The target is a bacterial Pleckstrin homology domain-containing protein from Flavobacteriales: MPTILKYIILKNKNTPILFPREPFSHFEIAKNLGGVKSAGFCIIHFTEGKLKIKCFGDSSTLKIKSNPKEDIEIIKNFIINKY

The starting antibody Fv, numbered sequentially along its heavy (H:) and light (L:) chains, is: VH: QVQLQESGPGLVKPSETLSLTCTVSGGSSSDRLLIDGWIRQPPGKGLEWIGSIYSSEVAFYNPSLKSRVTISVDTSKNQFSLKMNSMTAADTAVYYCARREGYSFLVLRPPPPDERDYWGQGTLVTVSS VL: QSALTQPPSVSGAPGQRVAISCTGSSAYIGADASVHWYQQLPRTAPKLLIYGNKKRASGVPDRFSGSQSGTSASLVITGLQPEDEADYFCQSESDVRNITVFGTGTKVTVL

All structures and binding outcomes here are computed predictions, not laboratory measurements.

Is binding lost with H:serine 104 to alanine, L:glutamate 93 to arginine and L:aspartate 95 to tyrosine? Yes, predicted binding falls sharply against the starting design, which remains our reference. Both acids form salt bridges with target Lys52 and Lys54, while H:Ser104 only grazes the target. The mutant cannot be placed reliably. Removing two negative charges and adding a positive one beside lysines is a plausible cause.

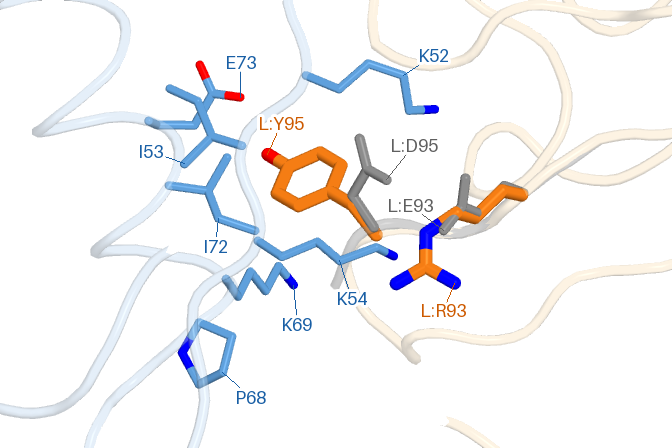
L:Glu93 to arginine and L:Asp95 to tyrosine, overlaid on the reference pose near target Lys52 and Lys54, with old side chains gray, new ones orange and target residues blue. Here and below, any dashes link polar atoms that lie close in one sampled model; some don't hold up in repeat predictions, and the text doesn't count them.

Is binding worse or better with H:tyrosine 103 to arginine, H:glutamate 115 to leucine and L:serine 34 to aspartate? Neither; it is predicted to be about the same, so the reference stays. H:Arg103 and H:Leu115 rest against target Phe46 and Glu48, respectively. L:Asp34 gains a salt bridge to target Lys52, but puts a negative charge beside Glu48, where serine offers a hydrogen bond. Gains and costs may cancel.

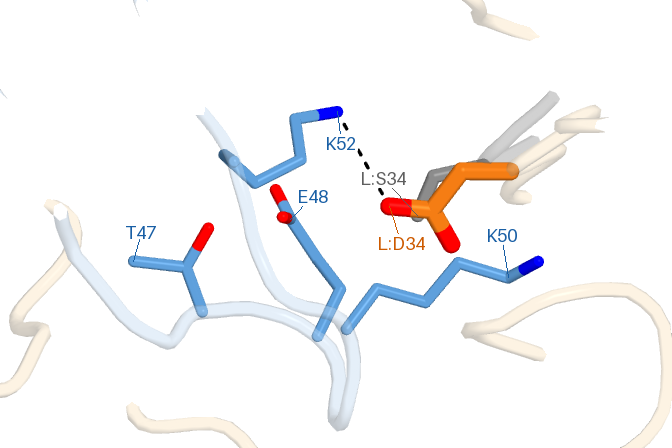
L:Ser34 to aspartate, with target Glu48, Lys50 and Lys52.

What is the expected outcome of H:leucine 106 to isoleucine? Probably diminished binding, so leucine stays. Contact shifts from target Met1 to Pro2. The two side chains are equal in size, but isoleucine branches nearer the backbone, which may suit this end of the target chain less well.

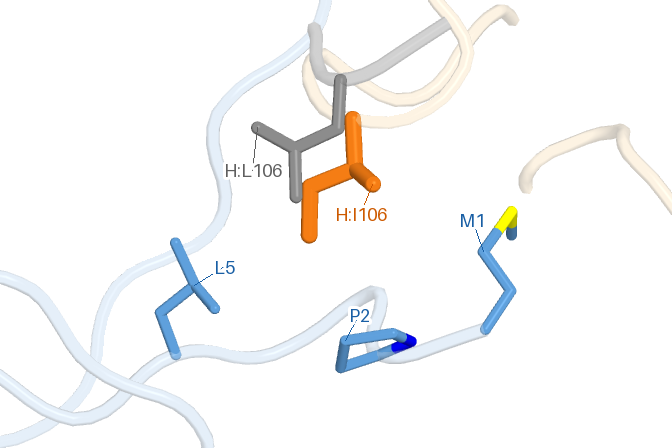
H:Leu106 to isoleucine, with target Met1, Pro2 and Leu5.

Does L:arginine 97 to leucine do anything to binding at all? Not really; it is modelled as roughly neutral and is not kept. Neither side chain holds a lasting contact with the target, which probably explains why losing a charge matters so little.

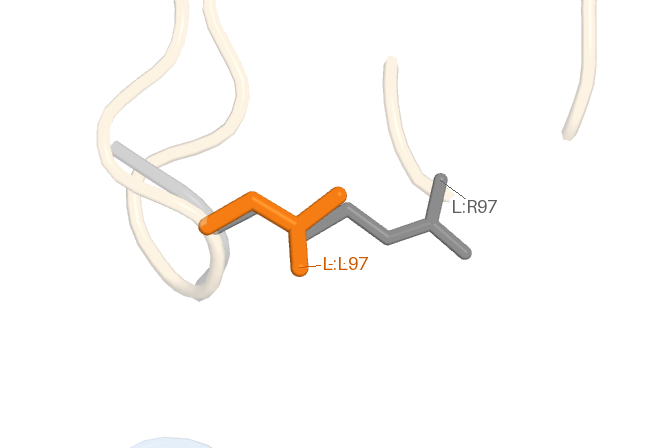
L:Arg97 to leucine, with no target residue near enough to draw.

Is binding lost with H:isoleucine 35 to threonine? Yes, predicted binding declines, and the reference stands. Isoleucine only brushes target Thr47, and threonine makes no consistent contact. Elsewhere, H:Phe60 loses its packing against target Lys54, and H:Phe105 against target Phe46. The isoleucine may therefore help position the binding loops.

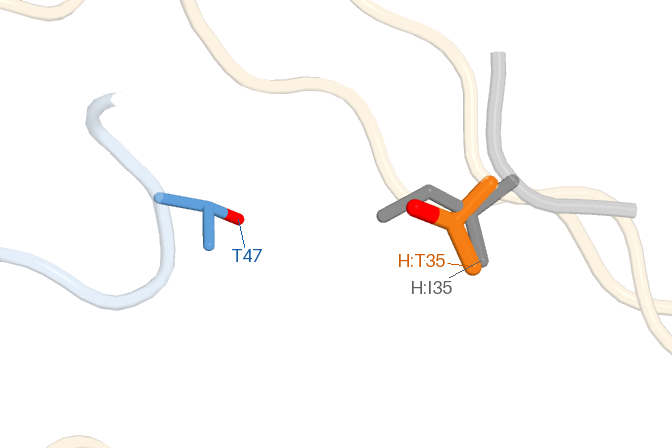
H:Ile35 to threonine, with target Thr47.

Is binding worse or better with H:glycine 102 to tyrosine, H:tyrosine 103 to arginine and L:glycine 52 to leucine? Worse, by prediction, so we set this mutant aside. Where the glycines hardly reach the target, H:Tyr102 now meets its His45 and Thr47, and L:Leu52 its Thr47 and Glu48. New light-chain hydrogen bonds appear too. But H:Phe105 loses its backbone hydrogen bond to target Ile44, and L:Asp32 its salt bridge to target Lys76. The added bulk may displace contacts worth more than those it creates.

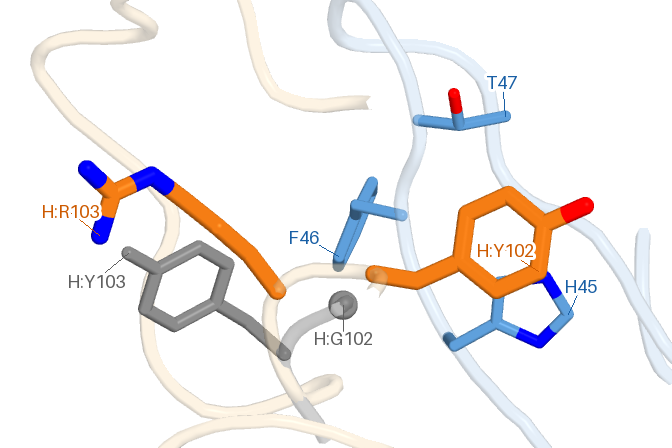
H:Gly102 to tyrosine and H:Tyr103 to arginine, with target His45, Phe46 and Thr47.

What should we expect from H:phenylalanine 60 to valine, H:serine 104 to alanine and L:aspartate 32 to glutamate? Probably much weaker binding; the prediction yields no dependable complex, and nothing is kept. In the reference, H:Phe60 lies against target Lys54 and Phe56, and L:Asp32 pairs with target Lys76 close to Glu73. Losing the ring, lengthening the acid or removing the serine hydroxyl could each contribute.

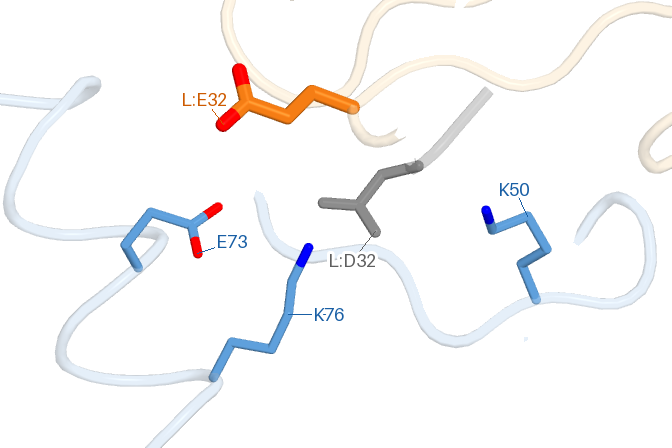
L:Asp32 to glutamate, overlaid on the reference pose near target Lys50, Glu73 and Lys76.

Do H:tyrosine 103 to arginine, L:tyrosine 51 to arginine and L:asparagine 98 to isoleucine do anything to binding? Yes, they strengthen predicted binding, and this mutant becomes the reference. L:Arg51, a framework residue, keeps tyrosine's packing against target Glu48 and adds a salt bridge. L:Ile98 trades a hydrogen bond to target Lys54 for nonpolar contact with Lys54 and Phe56. H:Arg103 retains the backbone hydrogen bond to target Phe46 and also leans against it. That arginine has already appeared in a neutral mutant and a weaker one, so the light-chain substitutions may matter more, though neither is tested alone.

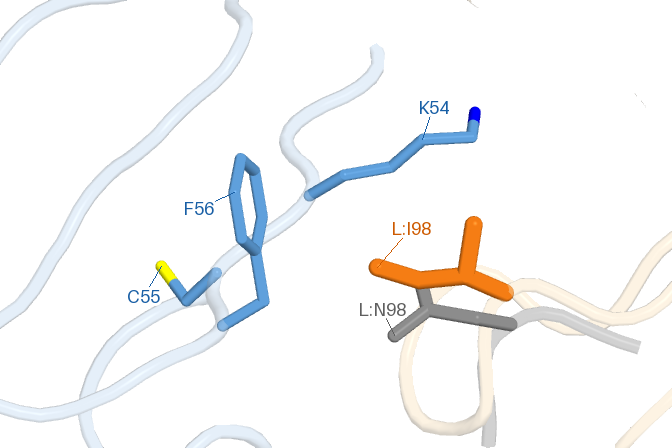
L:Asn98 to isoleucine, with target Lys54, Cys55 and Phe56.

Is binding lost with H:serine 104 to asparagine and L:serine 34 to threonine? No, a gain is predicted, and both enter the reference. Where H:Ser104 only skims the target, the longer asparagine reaches a hydrogen bond with the backbone of target Pro2, against which H:Leu106 now settles too. L:Thr34, with its extra methyl group, touches target Glu48 as well as Thr47. Either modest enlargement could improve the fit.

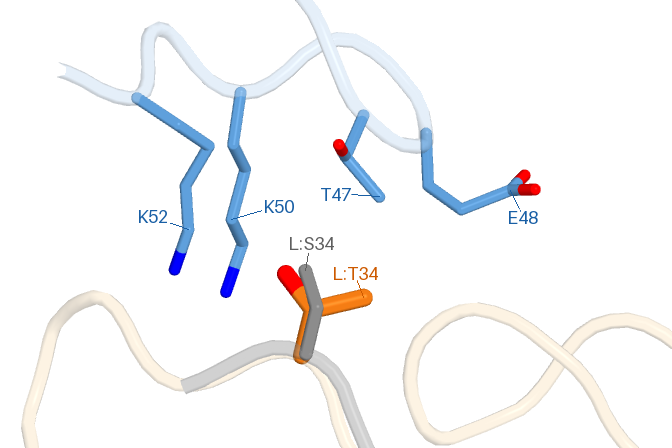
L:Ser34 to threonine, with target Thr47, Glu48 and Lys52.

Is binding worse or better with L:glycine 52 to aspartate and L:aspartate 95 to glycine? Far worse in the model, which finds no trustworthy bound arrangement, so both are dropped. Glycine cannot supply L:Asp95's salt bridge to target Lys54 or its side-chain packing along that strand. The new aspartate would also sit near target Glu48, where repulsion could add to the damage.

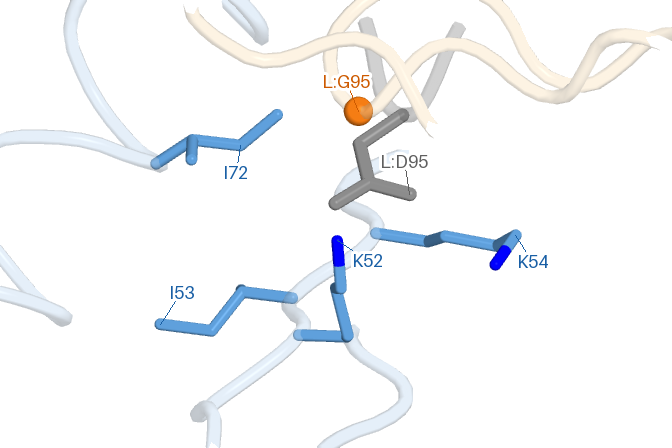
L:Asp95 to glycine, with target Lys52, Ile53 and Lys54.

What is the expected outcome of H:serine 55 to aspartate? Probably unchanged binding, and serine stays. Both residues touch target Thr3 and hydrogen-bond to it, suggesting that either small polar side chain serves and the charge adds little.

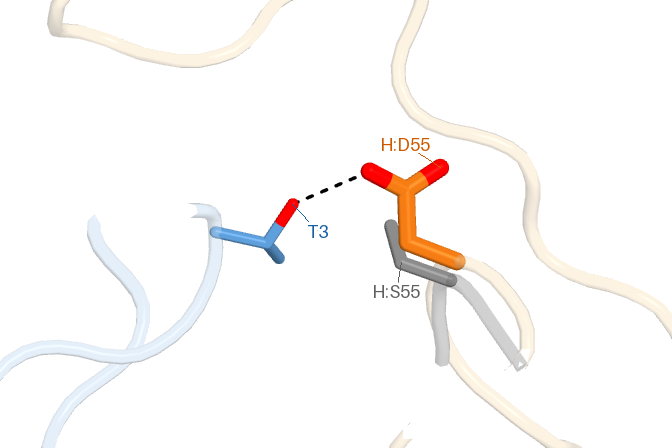
H:Ser55 to aspartate, with target Thr3.

Does H:tyrosine 54 to methionine do anything to binding at all? Yes, it greatly weakens predicted binding and is rejected. The tyrosine lies against target Ile43 and Lys54, and with this substitution alone no convincing complex emerges. Flexible methionine apparently cannot stand in for the broad, rigid ring.

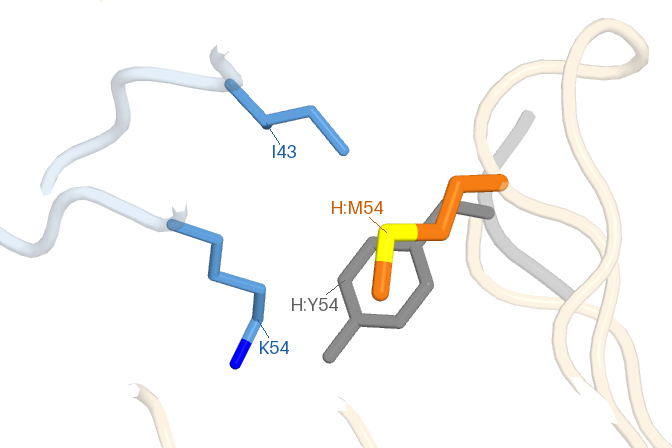
H:Tyr54 to methionine, with target Ile43 and Lys54.

Is binding lost with H:glycine 102 to alanine, H:phenylalanine 105 to glutamine and L:aspartate 95 to tyrosine? Yes, computed binding drops steeply, and the reference holds. The mutant's placement is uncertain, so we reason from the old contacts. H:Phe105 sits among target Ile44, Phe46 and Ile79, a hydrophobic patch likely to suit polar glutamine poorly. Replacing L:Asp95 again removes a charge partner for target Lys54. We cannot separate these effects from that of the alanine.

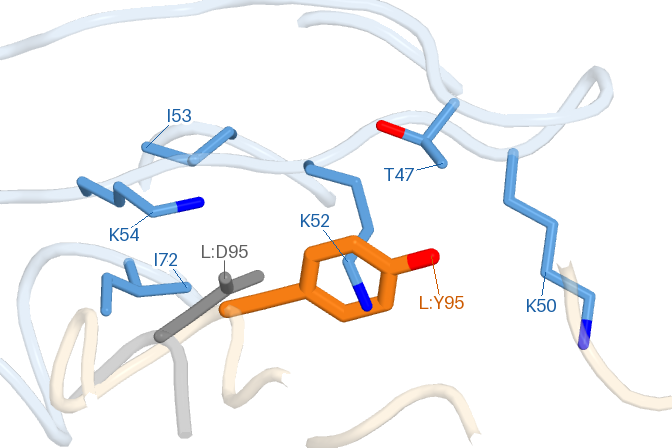
L:Asp95 to tyrosine, overlaid on the reference pose near target Lys52, Ile53 and Lys54.

Is binding worse or better with H:glycine 102 to glutamate? Better, the model predicts, and this becomes the reference. Glycine scarcely meets target Phe46, whereas glutamate hydrogen-bonds to target His45 and Thr47. Elsewhere, H:Leu33 gains contact with target Ile43, and L:Thr34 a hydrogen bond to target Lys52. Here a single substitution earns the credit. Tyrosine at this position reaches the same histidine and threonine without bonding to them, so polar partnering may matter more than filling space.

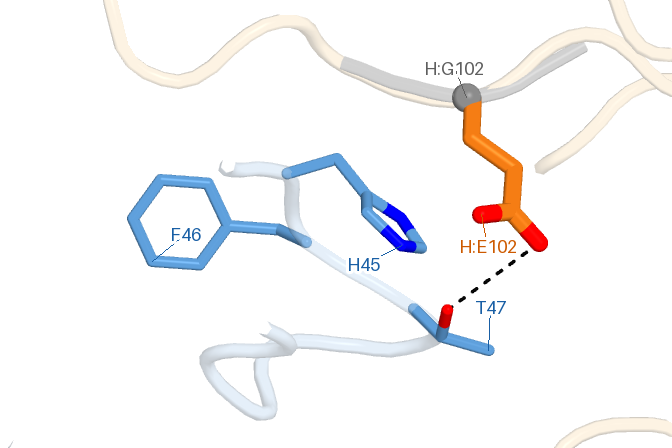
H:Gly102 to glutamate, with target His45, Phe46 and Thr47.

What is the expected outcome of H:leucine 33 to serine and L:histidine 36 to serine? Probably diminished binding, so neither is kept. H:Leu33 nestles against target Thr3, Ile43 and His45, a surface that serine hardly reaches. L:His36 has only a glancing contact with target Thr47 to lose. The missing leucine is thus the likelier cause, and new packing by H:Glu102 and L:Lys55 does not appear to compensate.

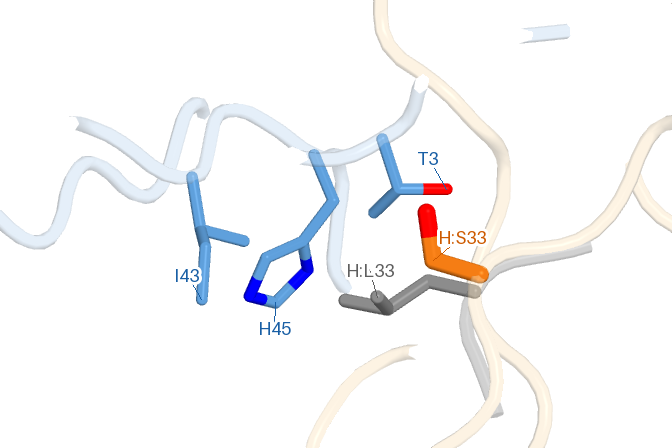
H:Leu33 to serine, with target Thr3, Ile43 and His45.

Which design comes out best overall? The one carrying H:Glu102, H:Arg103, H:Asn104, L:Thr34, L:Arg51 and L:Ile98. It is predicted to bind far better than the start, through a confidently modelled interface.

Its sequence is: VH: QVQLQESGPGLVKPSETLSLTCTVSGGSSSDRLLIDGWIRQPPGKGLEWIGSIYSSEVAFYNPSLKSRVTISVDTSKNQFSLKMNSMTAADTAVYYCARREERNFLVLRPPPPDERDYWGQGTLVTVSS VL: QSALTQPPSVSGAPGQRVAISCTGSSAYIGADATVHWYQQLPRTAPKLLIRGNKKRASGVPDRFSGSQSGTSASLVITGLQPEDEADYFCQSESDVRIITVFGTGTKVTVL

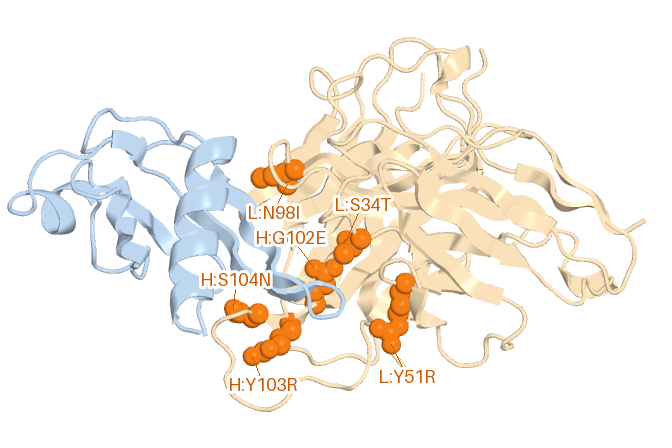
The final complex, with the target pale blue, the binder pale orange and side chains that differ from the start as orange spheres.

So what does this target want from a binder? The predictions favor a heavy-chain CDR3 loop that lies along the target's strand, with backbone hydrogen bonds from H:Arg103 to its Phe46 and from H:Phe105 to its Ile44. Around these they favor aromatic and aliphatic side chains: H:Phe105 on target Ile44, Phe46, Leu51 and Ile79, H:Tyr54 and H:Leu33 on target Ile43, and H:Phe60 and L:Ile98 on target Phe56.

They also favor matched polar partners. Target Lys52, Lys54 and Lys76 are met by the acids L:Asp95, L:Glu93 and L:Asp32, and target His45 and Thr47 by H:Glu102. L:Arg51 opposite target Glu48, H:Asn104 at target Pro2 and L:Thr34 near target Lys52 fit this pattern, although their support comes only from combined substitutions.

And what should we avoid? The predictions argue against giving up the ring of H:Tyr54, changing the branching of H:Leu106 or making H:Ile35 smaller and polar. With less certainty, they disfavor stripping the acid from L:Asp95, replacing the large hydrophobic residues with small or polar ones, and crowding target Thr47 with bulky groups at the expense of backbone pairing.